User: How does an antibody grip a site that mixes exposed backbone, greasy side chains and a few charges? My target is protein E6 from Dyokappapapillomavirus.

Target: MEGYPKTIAQLAAHSNFADSHLLLPCIFCGDFLTAADVIHFDTAPLTLLWRFGFPYACCIRCCNYAGMLEAYRYFQGLIPAAWVEQITGLSLLQLDVRCVTCLRRCSLGDKLSVLWRSSDFFVVRNRLKTVCQICGDAWSAAHSS

Starting Fv: VH: QVQLKESGPGLVAPSQSLSITCTVSGFPLFLNKVNWVRQPPGKGLEWLGMIRSDGSTSYNSALKSRLSISKDNSKSQVFLKMNSLHTDDTARYYCAREHARRLDYWGQGTTLTVSS VL: DIQMTQSPASLSASVGETVTITCRASGNIYNQLAWYQQKQGKSPQLLVYYASYLADGVPSRFSGSGSGTQYSLKINSLQPEDFGSYYCQHGDDNTWTFGGGTKLEIK

Expert: It has to satisfy polar groups while covering nonpolar ones. Every structure and binding outcome here is a computer prediction, not a measurement. H: and L: mark the binder's heavy and light chains, unprefixed residues are the target's, and numbering is sequential along each chain.

Initially, CDR-H3 lies against the P25–F32 loop, CDR-H1 reaches the helix bearing R61 and Y65, and CDR-L2 covers F54.

User: Does L:G91A do anything to binding at all?

Expert: Yes, it is predicted to strengthen it, and this variant becomes the reference. Neither residue at this CDR-L3 position makes steady target contact, and H:N32 and H:H99 lose some hydrogen bonds to target backbone. Alanine may stiffen the loop, but the contacts don't explain the gain.

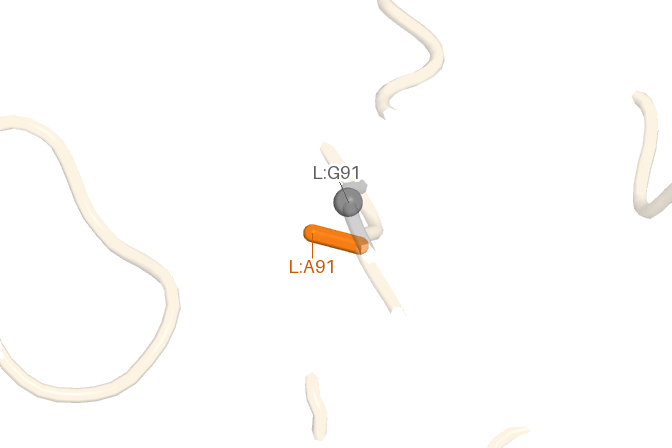
L:G91A, with the old residue gray and the new orange; target residues, otherwise blue, are too distant to appear. Here and below, any dashes link polar atoms that lie close in one sampled model; only those that persist from model to model count as bonds in the text.

User: Does L:Y30L improve affinity?

Expert: No, predicted affinity is steady, so L:Y30 stays. This CDR-L1 tyrosine rests against H21, and leucine gives up that contact, suggesting it contributes little.

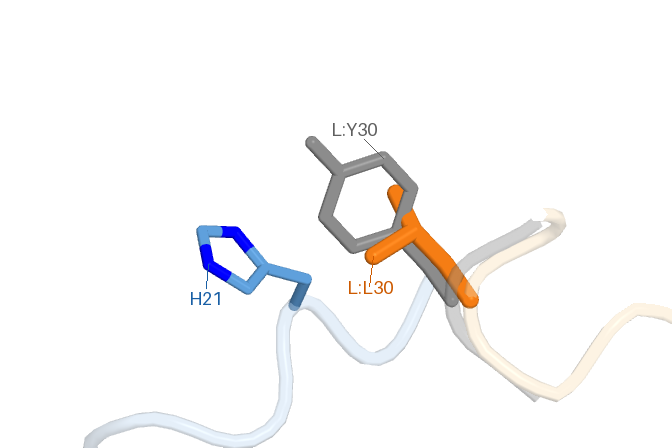
L:Y30L beside target H21.

User: I'm considering ordering L:Q32F. Does it bind better or worse than the reference?

Expert: Neither, it is modelled as about the same and isn't kept. In CDR-L1, glutamine only grazes L23, whereas phenylalanine packs against L23 and F32. Extra nonpolar contact doesn't automatically pay.

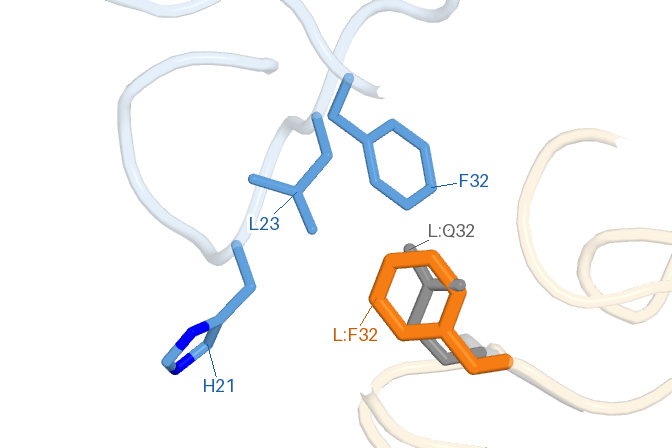
L:Q32F with target H21, L23 and F32.

User: I only have budget for variants that improve binding. Does H:N32F qualify?

Expert: It qualifies; predicted binding goes up, and the mutation joins the reference. This CDR-H1 position trades a hydrogen bond to the F28 backbone for packing against F28 and C29, while H:H99 regains bonds to the I27 and G30 backbone. The ring probably suits this nonpolar patch better than an amide does.

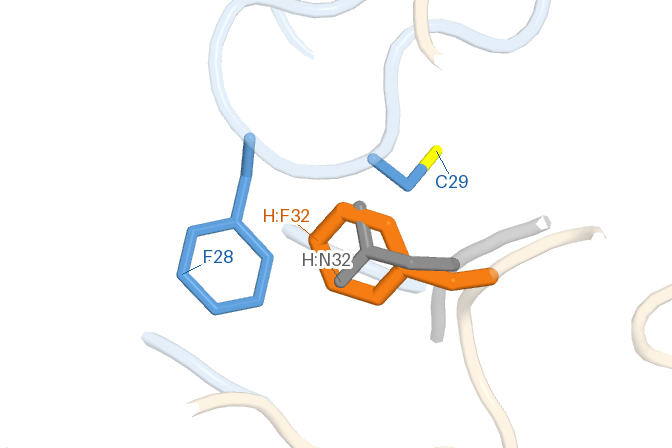
H:N32F with target F28 and C29.

User: Rate L:N94Y as positive, negative or null for affinity.

Expert: Null, by prediction, so the reference stands. Neither side chain at this CDR-L3 position holds a contact with the target.

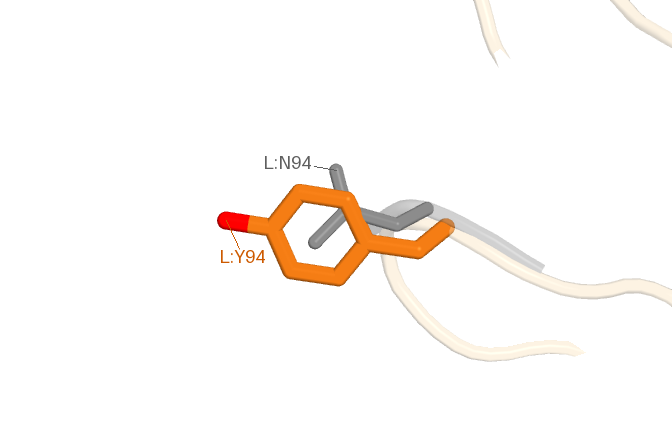
L:N94Y, with no target residue close enough to draw.

User: Does H:K33N affect binding at all?

Expert: Yes, it is predicted to weaken it greatly, so lysine stays. This CDR-H1 residue forms a salt bridge with D31, which the shorter, neutral asparagine cannot make. Losing that charge pair is the likely cause, though the variant can't be placed reliably on the target.

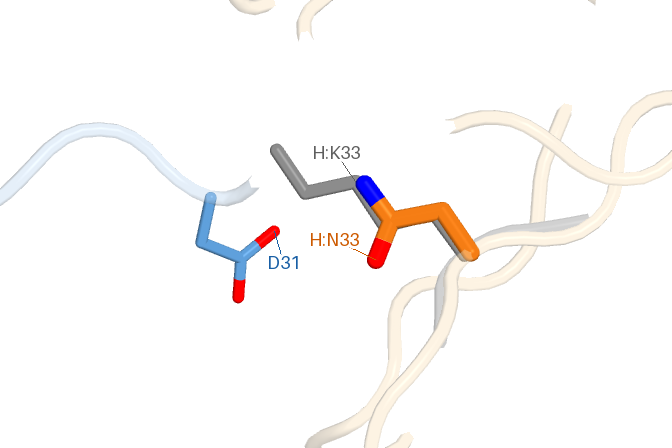
H:K33N, overlaid on the earlier design's pose, with target D31.

User: Can you tell me whether H:L31I improves affinity?

Expert: No, computed affinity drops, and leucine is retained. From CDR-H1, it nestles against R61, C62 and Y65 on the helix. Isoleucine exchanges R61 for C29, and H:P28 loses contact with Y65. Branching nearer the backbone seems to fit less well, despite similar greasiness.

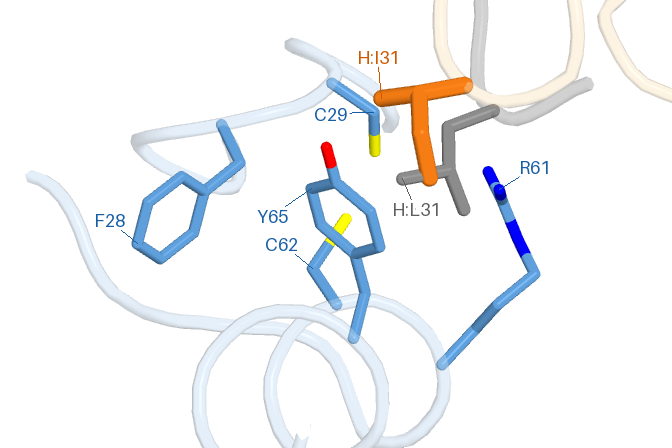
H:L31I with target F28, C29, R61, C62 and Y65.

User: If I order L:Y50N, should I expect better or worse binding?

Expert: Worse; predicted binding drops sharply, so the reference is unchanged. The CDR-L2 tyrosine lies against L22 and F54, a hydrophobic surface that a small amide probably can't cover. The variant's pose is too uncertain to describe new contacts.

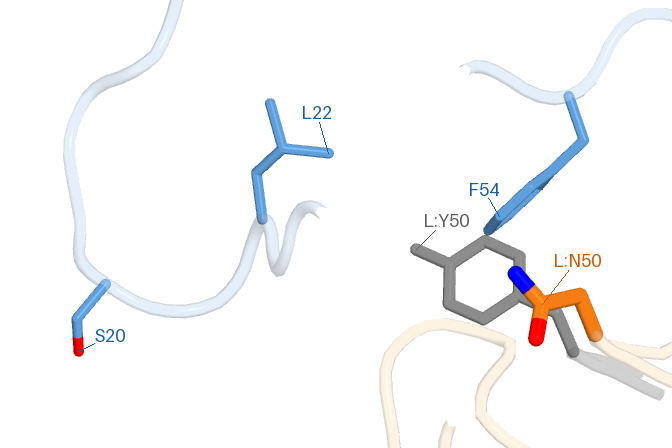
L:Y50N with target S20, L22 and F54.

User: Does L:Y53F earn a place in my budget?

Expert: It doesn't; modelled binding is flat, and tyrosine stays. Both rings meet F54 from CDR-L2, and phenylalanine also touches G53, so the hydroxyl appears dispensable.

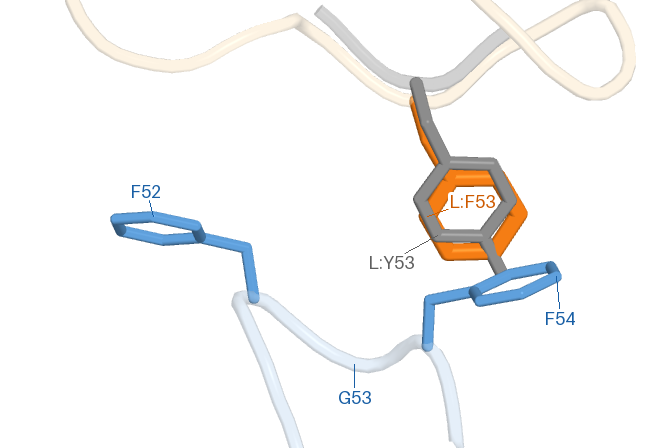
L:Y53F with target F52, G53 and F54.

User: Rate H:L31I, H:R102K and L:Y53W together: positive, negative or null?

Expert: Strongly negative in the prediction, so none is kept. H:I31 touches C29 and Y65 but abandons R61 and C62, while H:P28 loses Y65 and H:F32 loses C29. In CDR-H3, lysine lacks arginine's hydrogen bond to Y56. Tryptophan keeps F54 and adds G53. H:L31I is unfavorable alone, but the further loss can't be assigned to a single mutation.

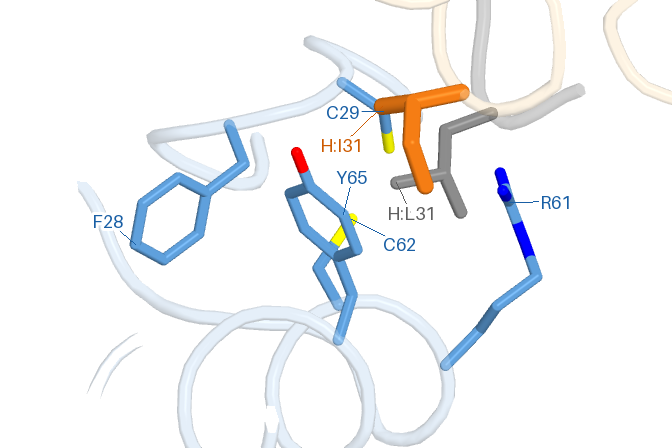
H:L31I in the combined variant, with target F28, C29, R61, C62 and Y65.

User: Does H:S58D do anything to binding?

Expert: Not really, it is predicted to be neutral and isn't adopted. Neither residue at this CDR-H2 position engages the target, so the new charge has no evident partner there.

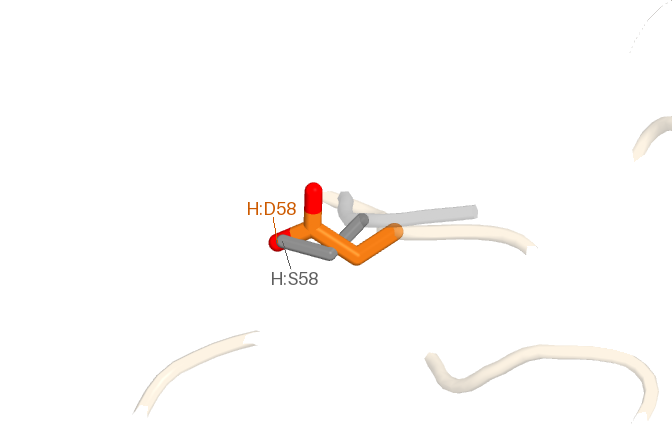
H:S58D, with no target residue within drawing range.

User: Does combining H:E98I, H:H99Y and L:N94Y improve affinity?

Expert: Yes, predicted affinity improves, and all three enter the reference. In CDR-H3, histidine hydrogen-bonds to the backbone of I27, F28 and G30. Tyrosine bonds to that of C26 and I27, keeps the packing against C29 and G30, and extends it to I27 and Y56. H:A100 also settles against G30.

H:I98, like the glutamate, only brushes C29, and L:Y94 has no steady contact. Since L:N94Y alone is neutral, the heavy-chain pair probably supplies the gain, but neither is tested separately.

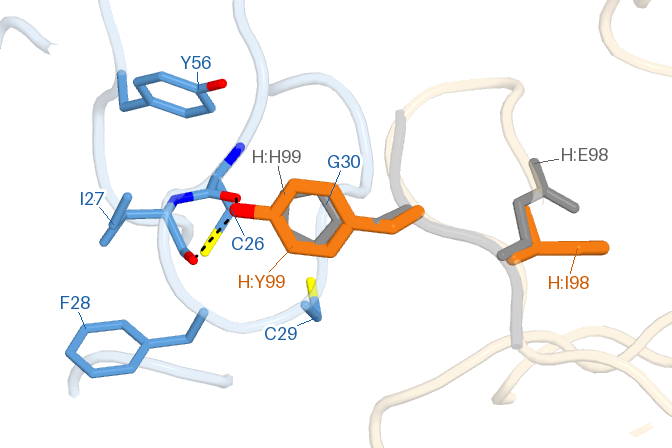
H:H99Y and H:E98I with target C26 through G30 and Y56.

User: I'm weighing an order for H:I98V. Better or worse than the reference?

Expert: Much worse; computed binding falls steeply, so isoleucine stays. Valine is one carbon smaller and loses the glancing touch on C29, which hardly explains so large a drop. Isoleucine may support the shape of CDR-H3.

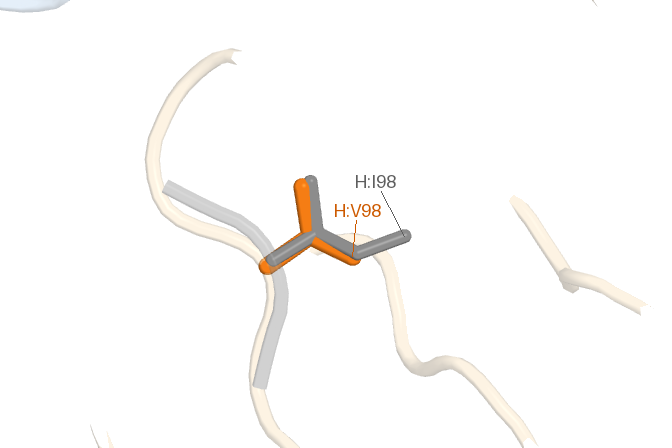
H:I98V, with the old binder overlaid on the new pose and no target residue near enough to draw.

User: Does H:F30G qualify for my budget?

Expert: It doesn't; predicted binding goes far down, and phenylalanine remains. This CDR-H1 residue leans on Y65 while its backbone hydrogen-bonds to R61. Glycine keeps neither contact, perhaps because removing the ring also loosens the loop.

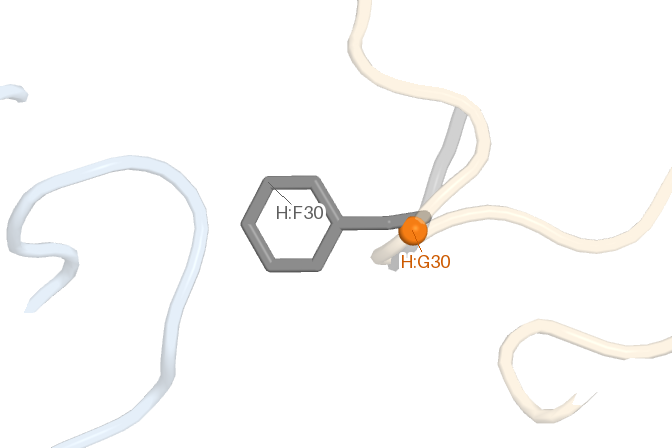
H:F30G, with the old binder overlaid on the new pose and no target residue in range.

User: Which design comes out best overall?

Expert: The one carrying L:G91A, L:N94Y, H:N32F, H:E98I and H:H99Y. It is predicted to bind far better than the start, with moderate confidence in its interface.

Final Fv: VH: QVQLKESGPGLVAPSQSLSITCTVSGFPLFLFKVNWVRQPPGKGLEWLGMIRSDGSTSYNSALKSRLSISKDNSKSQVFLKMNSLHTDDTARYYCARIYARRLDYWGQGTTLTVSS VL: DIQMTQSPASLSASVGETVTITCRASGNIYNQLAWYQQKQGKSPQLLVYYASYLADGVPSRFSGSGSGTQYSLKINSLQPEDFGSYYCQHADDYTWTFGGGTKLEIK

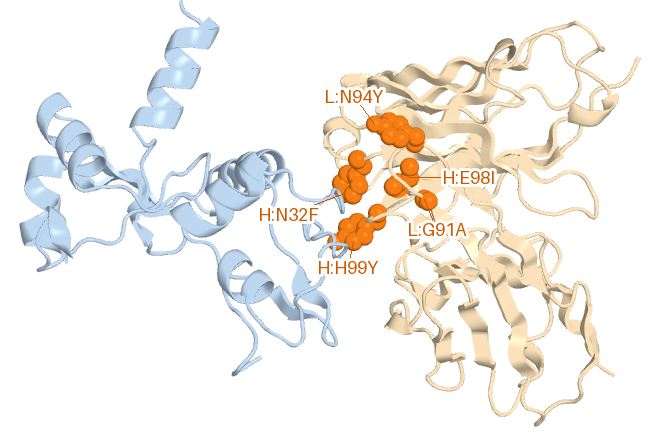
The final complex, with the target pale blue, the binder pale orange and side chains changed from the start as orange spheres.

User: So what does this target want from a binder?

Expert: The predictions favor well-fitted nonpolar side chains around a charge pair. That means an aromatic H:F30 and leucine H:L31 on the helix, H:F32 against F28 and C29, positive H:K33 opposite D31, and aromatic L:Y50 over L22 and F54. In CDR-H3, they favor H:I98 together with H:Y99, which combines packing with bonds to target backbone. L:A91 seems to help indirectly.

They disfavor shrinking H:F30, H:I98 or L:Y50, neutralizing H:K33, and moving the branch at H:L31. The single mutations at L:Y30, L:Q32, L:Y53, L:N94 and H:S58 are tolerated but bring no predicted gain.